An arginine on one of the target's helices offered a binder two things: a positive tip to pair with and a long stem to pack against. The starting nanobody used both. The target was a PRD domain-containing protein from Paraclostridium.

Target sequence: MDIRLATLHQAGIIDKQTLLYLRNIVIKLKGIGIEENSDDMQRMITHFAMAISRQQKCEVAYEMEDFLYEEVKKDKYYKESLRLWEDIQIDIPIEFSENEKKFMILHLCTLINNK

Starting nanobody: EVQLVESGGGLVRAGGSLRLSCAASLRTSGIFIDAMGWFRQDPGKEREFVAAILTFRNITSYPDSVKGRFTISKDNARNAVYLQMNNLKPEDTAVYYCAVALILSRSAEKYLYWGQGTQVTVSS

Predicted starting complex, target first:
Amino acid sequence: MDIRLATLHQAGIIDKQTLLYLRNIVIKLKGIGIEENSDDMQRMITHFAMAISRQQKCEVAYEMEDFLYEEVKKDKYYKESLRLWEDIQIDIPIEFSENEKKFMILHLCTLINNK
Amino acid sequence: EVQLVESGGGLVRAGGSLRLSCAASLRTSGIFIDAMGWFRQDPGKEREFVAAILTFRNITSYPDSVKGRFTISKDNARNAVYLQMNNLKPEDTAVYYCAVALILSRSAEKYLYWGQGTQVTVSS
Repeated sequence: MDIRLATLHQAGIIDKQTLLYLRNIVIKLKGIGIEENSDDMQRMITHFAMAISRQQKCEVAYEMEDFLYEEVKKDKYYKESLRLWEDIQIDIPIEFSENEKKFMILHLCTLINNK
Repeated sequence: EVQLVESGGGLVRAGGSLRLSCAASLRTSGIFIDAMGWFRQDPGKEREFVAAILTFRNITSYPDSVKGRFTISKDNARNAVYLQMNNLKPEDTAVYYCAVALILSRSAEKYLYWGQGTQVTVSS
């Protein structure tokens, strides 16, 4: 995972502040039993990095269609994922749009389902 | 740079079954392509949504016209998606296209790469 984050920084996709923040998030998620090197963690961290970059550049992601978020809300771990997001977002230097939050909740649900 | 190859089309009588396959070439797994879907098209008409699946979760979507008859599934080891079509009707006759998108969507405009299509013909 650390090599992945360093590569994103080296490629100019994320700045150093974002790199250090995401390293801390990986440590935090390991502490609650989530696999650091899983495909789901790699997918989530890369999406998170891209989402932070979009917010810094005032770019907009694709809208998540309502039917997909309705499926996310039905997830057994939806409420746990919301609490995890609230904990994660405290130290983000950028405000996330509701749409970007929905994608993060999808990824967090996926991580918790597969821990 | 993504290539999608459909197979499994053909001629079948009403009430019959077909299974379509779509194999993806290199660069289809990864960060930007997290959904695969099927669309169908009659000549001179817009492509119609048939089925889609999120590649990292078992979340699928179908229009009412095929719900309960068609099932999309994935094989991540083979970078493939399948469409099982049961209880086929003459109105299911169309060219069927496989496509990939950044996220699960019912809208053809969100799909980035498309296959060549495979013909499905359902005779009465």

That arginine, the target's Arg43, formed a salt bridge with the binder's Asp34 in CDR1 and lay against its Phe56 in CDR2. Numbering is sequential along each chain, with no antibody scheme. All structures and binding effects here were computed, not measured in a laboratory. Each mutant was built on and compared with the baseline, the best design up to that point.

## Mutant 1: L54Q and S61A

In the binder's CDR2, Leu54 rested on the target's Leu106, and Ser61 on its Phe67. With these substitutions, predicted binding was weaker. Ala61 kept its contact, but Gln54 only grazed the target's Leu68. A polar amide may be a poor replacement in this greasy spot.

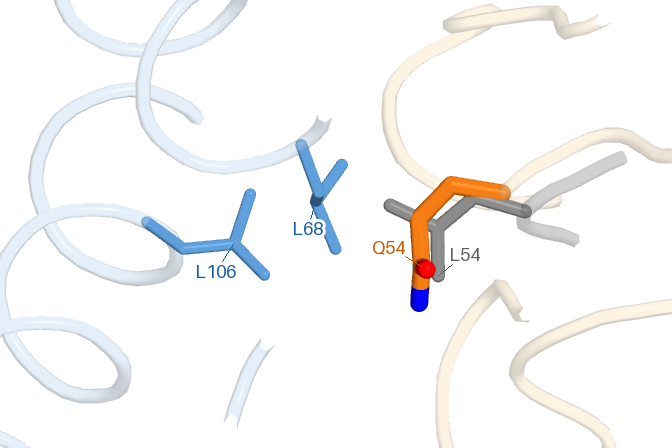
L54Q near the target's Leu68 and Leu106, with the old side chain gray, the new one orange and target residues blue. Throughout, dashed lines are the polar contacts of just the one model drawn; the text counts only contacts that most of the models share.

## Mutant 2: L54D and L104Y

Leu54 was replaced again, along with CDR3's Leu104, which lay against the target's Phe67 and Leu68. The result was a large predicted loss. No reliable pose emerged, so a charge or a bulky ring among hydrophobic residues is only a possible cause.

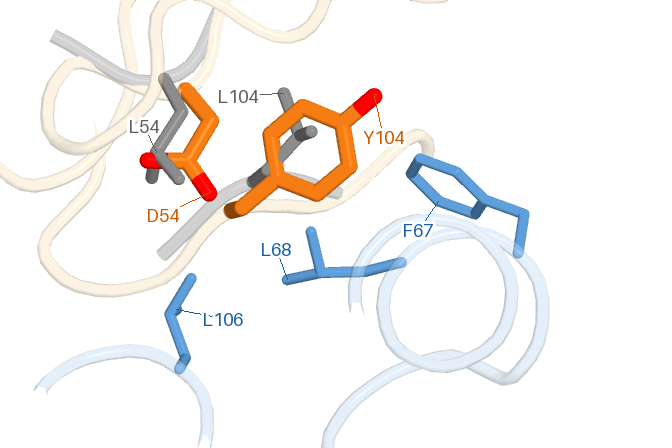
L104Y and L54D, laid onto the earlier design's pose, with the target's Phe67, Leu68 and Leu106.

## Mutant 3: F56I and S107Y

Phe56 touched four target residues: Arg43, Leu106, His107 and Thr110. Ser107, in CDR3, skimmed the target's Glu65. This pair was predicted to weaken binding sharply. Tyr107 settled against Glu65, but Ile56 reached only Arg43, and the binder's Arg57 lost its hydrogen bond to Thr110. Isoleucine probably could not cover the same surface as the ring.

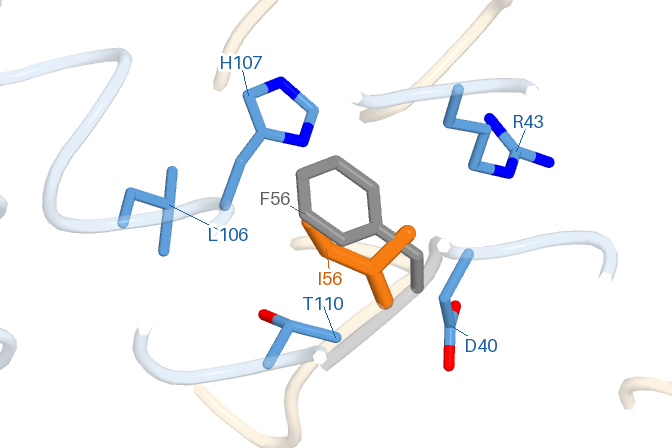
F56I among the target's Arg43, Leu106, His107 and Thr110.

## Mutant 4: L54I and I59R

Both positions lay in CDR2, Leu54 against the target's Leu106 and Ile59 against its Leu68 and Glu71. The mutant was expected to be a much weaker binder. Arginine might have paired with Glu71, but without a trustworthy pose there were no contacts to explain the result.

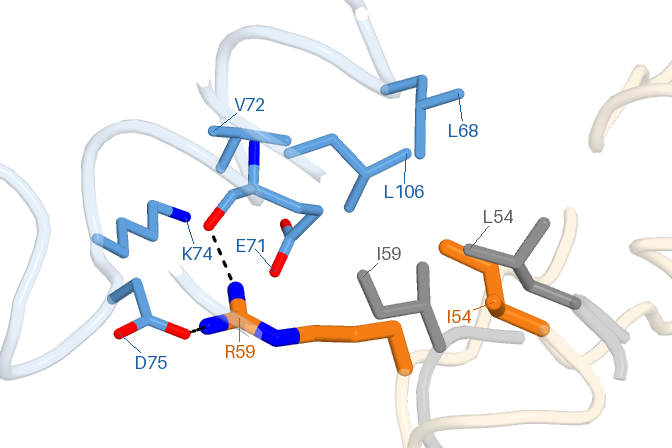
I59R and L54I near the target's Leu68, Glu71, Asp75 and Leu106.

## Mutant 5: L54M and S105E

Leu54 sat on the target's Leu106, while Ser105 in CDR3 hydrogen-bonded to its Glu65. Predicted binding weakened. Met54 touched both Leu68 and Leu106, but Glu105, now against the target's Tyr62, brought a negative charge close to Glu65. The binder's Arg106 also lost its backbone hydrogen bond to that glutamate, making repulsion a plausible cause.

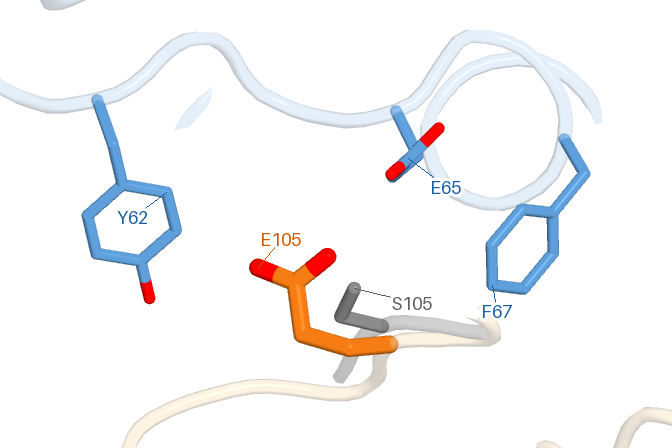
S105E with the target's Tyr62, Glu65 and Phe67.

## Mutant 6: F56E and R106I

Besides Phe56 with its four partners, this mutant changed CDR3's Arg106, which leaned on the target's Phe67 and bonded to Glu65 through its backbone. The predicted loss was large. The model found no convincing pose, leaving the two effects impossible to separate.

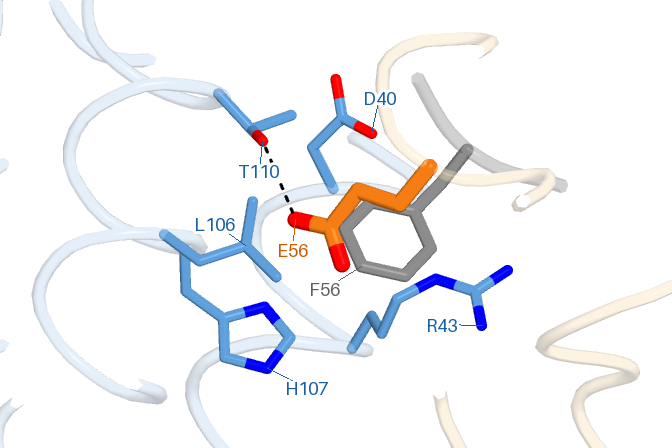
F56E near the target's Arg43, Leu106, His107 and Thr110.

## Mutant 7: G30L and S61T

Gly30 in CDR1 had no stable contact, and Ser61 touched the target's Phe67. Together the substitutions were predicted to strengthen binding, and both entered the baseline. Leu30 nestled against the target's Thr7 and Leu8 and made a backbone hydrogen bond to Arg4, which the binder's Phe32 now touched too. Thr61 stayed on Phe67. The enlarged CDR1 footprint was the likeliest explanation.

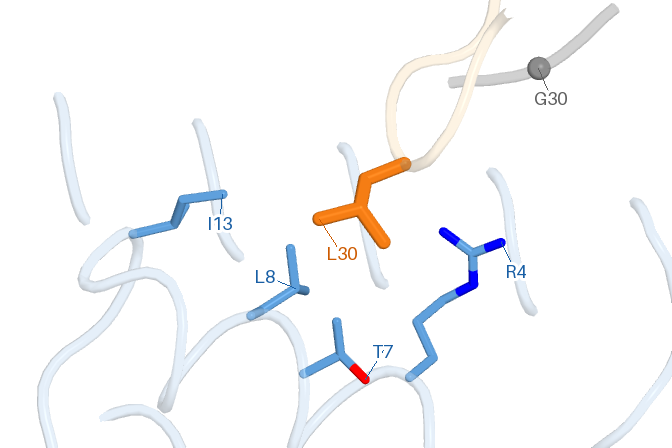
G30L by the target's Arg4, Thr7 and Leu8, with the old binder laid onto the new pose.

## Mutant 8: F56Y and S107P

Phe56, in its four-residue niche, gained a hydroxyl, and Ser107, at the fringe of the target's Glu65, became proline. Predicted binding was far weaker. The nanobody docked differently, with Tyr56 hydrogen-bonded to the target's Asp75 and Pro107 against its Thr46, His47 and Met50. Either the hydroxyl or a stiffened CDR3 could have disfavored the earlier pose.

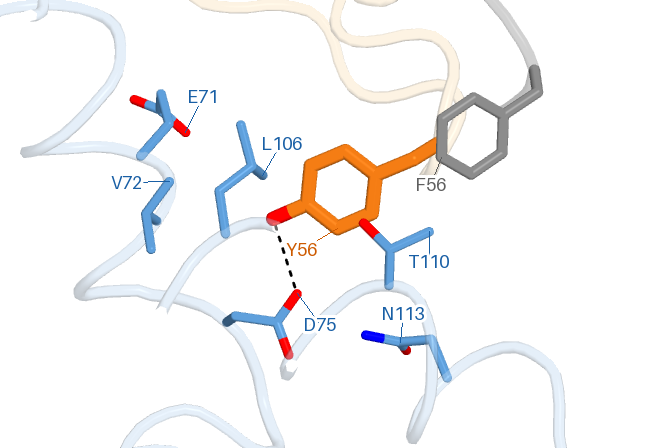
F56Y with the target's Asp75, Leu106 and Thr110, the old binder laid onto the new pose.

## Mutant 9: D34N and I103V

Asp34 held the salt bridge to the target's Arg43, and CDR3's Ile103 contacted the target's Tyr62 and Phe103. The pair brought a predicted gain and was carried forward. Asn34 both hydrogen-bonded to Arg43 and lay against it, Val103 kept both aromatic partners, and the binder's Arg106 added packing on Glu65. A neutral partner apparently suited Arg43, though neither substitution was tested alone.

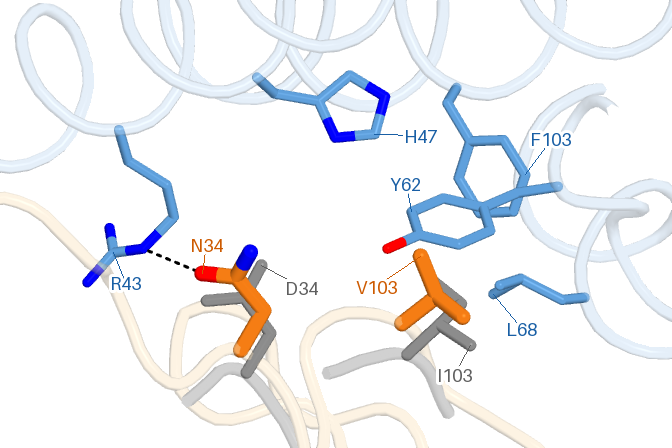
I103V and D34N with the target's Arg43, Tyr62 and Phe103.

## Mutant 10: L30H and F56H

Histidine replaced both Leu30, on the target's Arg4, Thr7 and Leu8, and Phe56, in its niche beside Arg43. This was predicted to diminish binding greatly. His56 hydrogen-bonded to Arg43 but lost the other three partners, His30 left its patch, and the binder's Phe32 shed contacts. Polar rings seemed poor substitutes for hydrophobic packing.

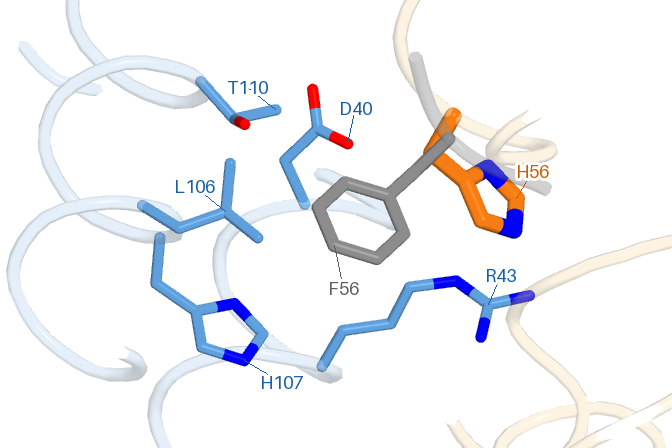
F56H beside the target's Arg43, Leu106, His107 and Thr110.

## Mutant 11: L30T and F32W

In CDR1, Leu30 covered the target's Thr7 and Leu8, and Phe32 its Arg4, Gln42, Arg43 and Thr46. A weaker binder was expected from this mutant. Neither new residue held a lasting contact, perhaps because threonine was too short and tryptophan too bulky.

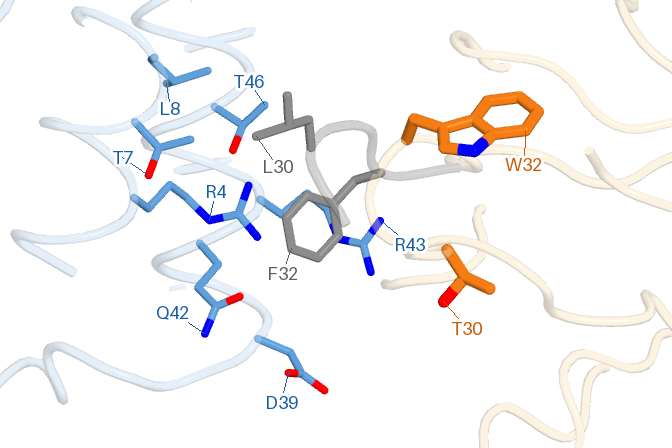
F32W and L30T near the target's Arg4, Thr7, Leu8, Gln42, Arg43 and Thr46.

## Mutant 12: F56D and L102M

Phe56 spanned the target's Arg43, Leu106, His107 and Thr110, whereas CDR3's Leu102 only brushed its Tyr62. Predicted binding fell steeply. Asp56 formed a salt bridge with Arg43 but kept none of the ring's packing, Met102 found no stable partner, and CDR1 slipped off Arg4. The charge pair seemingly could not make up for that.

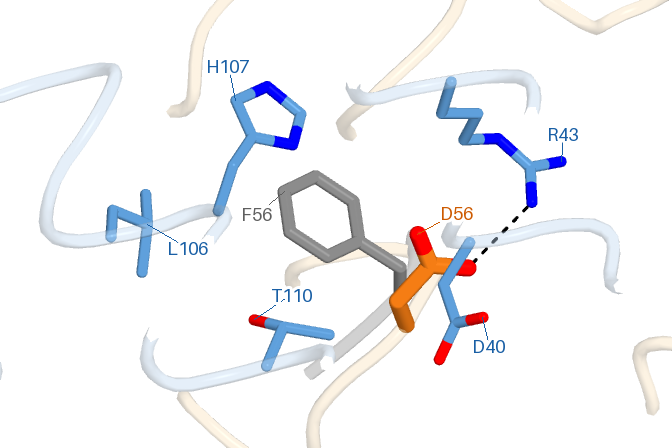
F56D with the target's Asp40, Arg43, Leu106, His107 and Thr110.

## Mutant 13: L30G and T61S

These substitutions restored two starting residues, removing Leu30 from the target's Arg4, Thr7 and Leu8 and trimming Thr61 at its Phe67. The reversal was predicted to weaken binding. Ser61 still touched Phe67, while Gly30 scarcely reached Arg4, again pointing to leucine as the likelier contributor.

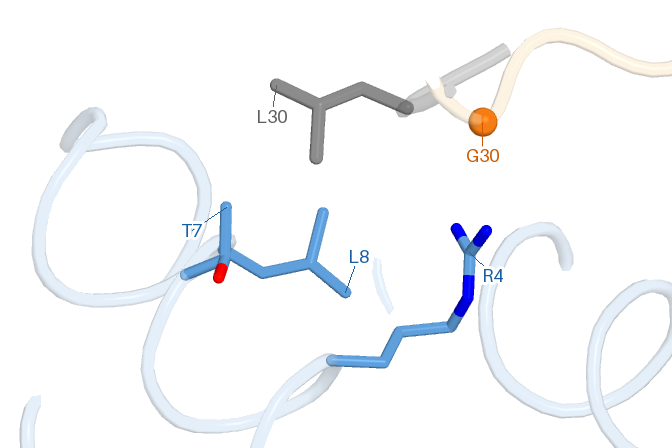
L30G beside the target's Arg4, Thr7 and Leu8.

## Mutant 14: T28D and Y111W

Neither Thr28 in CDR1 nor Tyr111 in CDR3 touched the target consistently. Changing them was predicted to boost binding, and this mutant became the baseline. The contacts did not explain why: neither new residue engaged the target, and CDR3 lost some packing on the target's Phe67 and Leu68.

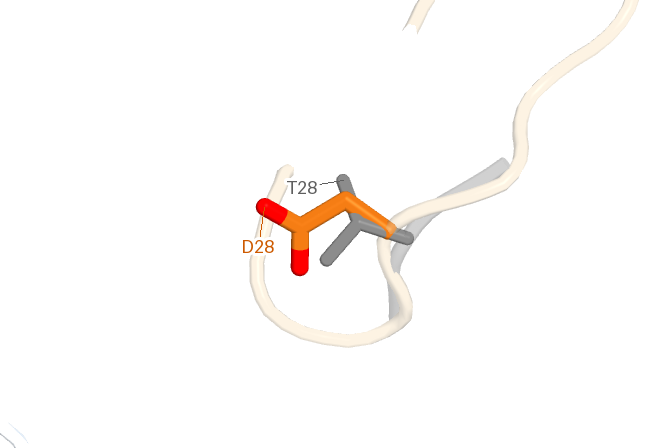
T28D, with no target residue close enough to be drawn.

## Mutant 15: F56W and S105W

Tryptophan replaced Phe56, with its four contacts, and Ser105, the hydrogen-bond partner of the target's Glu65. The outcome was a heavy predicted loss. Trp56 retained all four contacts, while Trp105 traded the hydrogen bond for packing on the target's Tyr62. That lost bond, or strain from the bigger rings, may have been responsible.

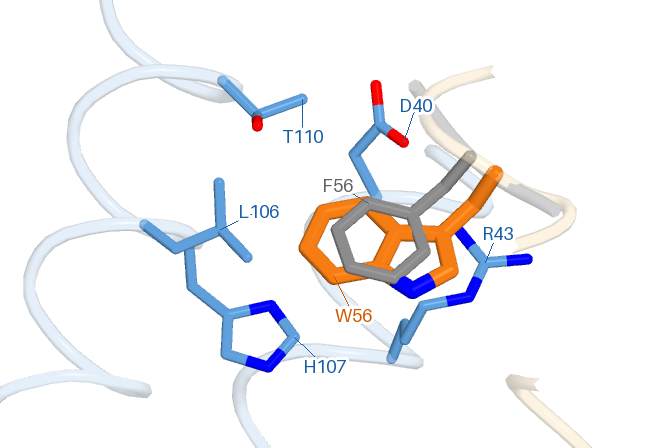
F56W against the target's Arg43, Leu106, His107 and Thr110.

## Mutant 16: T55V and T60Y

In CDR2, Thr55 hydrogen-bonded to the target's Arg43, and Thr60 lay at the edge of its Phe67. Predicted binding was essentially unchanged. Val55 gave up the bond and Tyr60 remained peripheral, suggesting that neither position contributed much. The baseline kept both threonines.

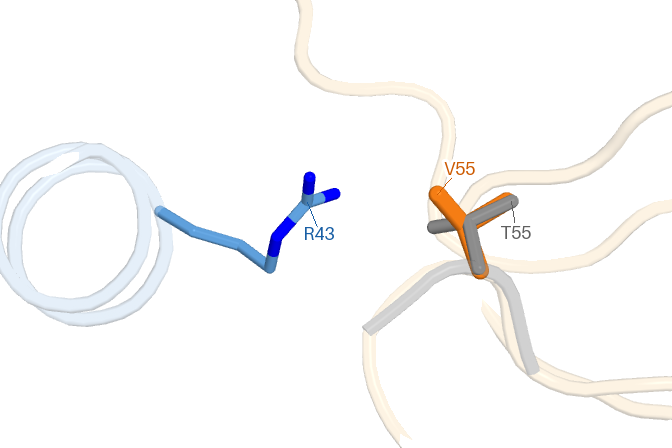
T55V next to the target's Arg43.

## Mutant 17: N34I and F56Y

Both original residues lay against the target's Arg43, and Asn34 also hydrogen-bonded to it. This mutant was expected to be a far weaker binder. Ile34 kept the packing but not the bond, and Tyr56 kept three partners but lost the target's Thr110. Either loss could have mattered.

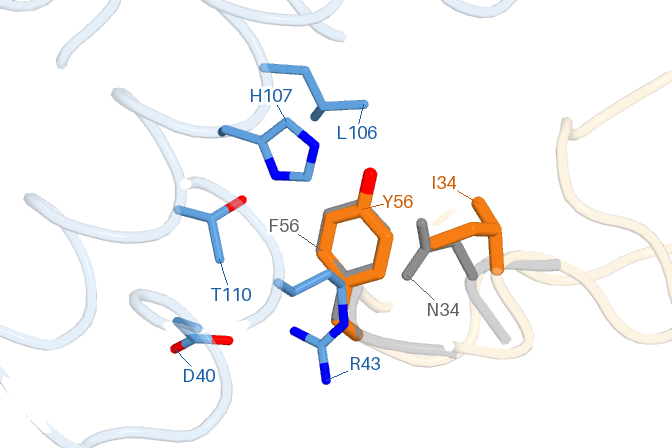
F56Y and N34I around the target's Arg43, Leu106, His107 and Thr110.

## Mutant 18: F56I and R106Q

Phe56 filled its usual niche, and the binder's Arg106 met the target's Glu65 through packing and a backbone hydrogen bond. The substitutions were predicted to diminish binding severely. Gln106 kept only the bond, Ile56 touched just the target's Leu106 and Thr110, and the binder's Leu30 left its patch. Isoleucine again appeared unable to span the niche.

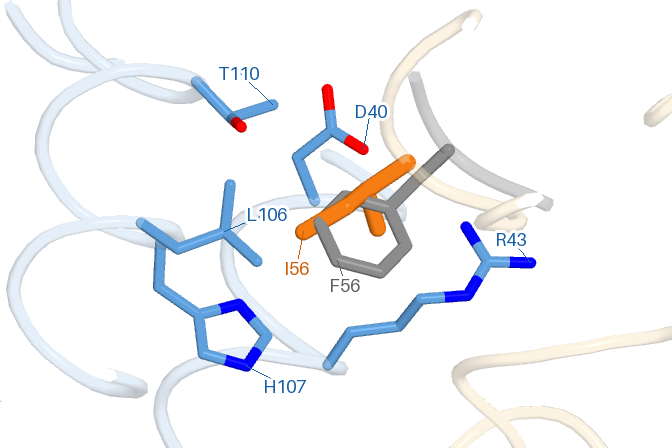
F56I near the target's Arg43, Leu106, His107 and Thr110.

## What the target wants

The best design was mutant 14, carrying T28D, G30L, D34N, S61T, I103V and Y111W. Its interface was modelled with confidence, and its predicted binding was far stronger than the starting nanobody's.

Final nanobody: EVQLVESGGGLVRAGGSLRLSCAASLRDSLIFINAMGWFRQDPGKEREFVAAILTFRNITTYPDSVKGRFTISKDNARNAVYLQMNNLKPEDTAVYYCAVALVLSRSAEKWLYWGQGTQVTVSS

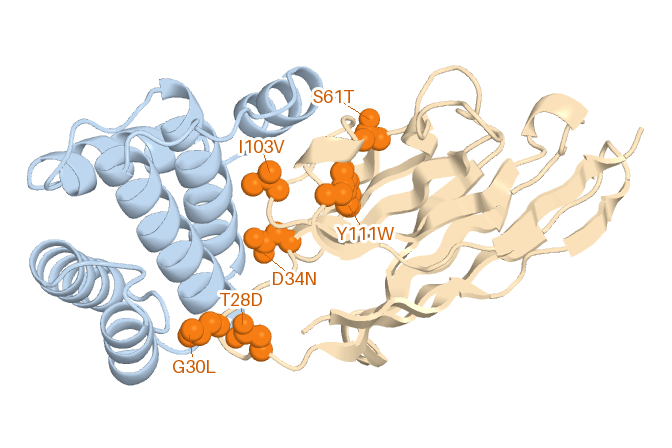
The final complex, with the target pale blue, the binder pale orange and side chains that differ from the start as orange spheres.

The predictions favored phenylalanine at binder position 56, spanning the target's Arg43, Leu106, His107 and Thr110. Every replacement, even an aromatic one, came with a large predicted loss, though always alongside a second substitution. In CDR1, they favored Leu30 against the target's Thr7 and Leu8, Phe32 beside Arg43, and a hydrogen-bonding side chain at 34, which did not need a charge.

Elsewhere, the favored design kept the binder's Leu54 and set its hydrophobic Ile59, Val103 and Leu104 against the target's Leu68, Tyr62, Phe103 and Phe67. The binder's Arg57 paired with the target's Asp75, while its small, polar Ser105 and the backbone of its Arg106 held Glu65. The predictions argued against placing an acid beside Glu65, trading broad packing for a single polar bond, or enlarging rings that already fit.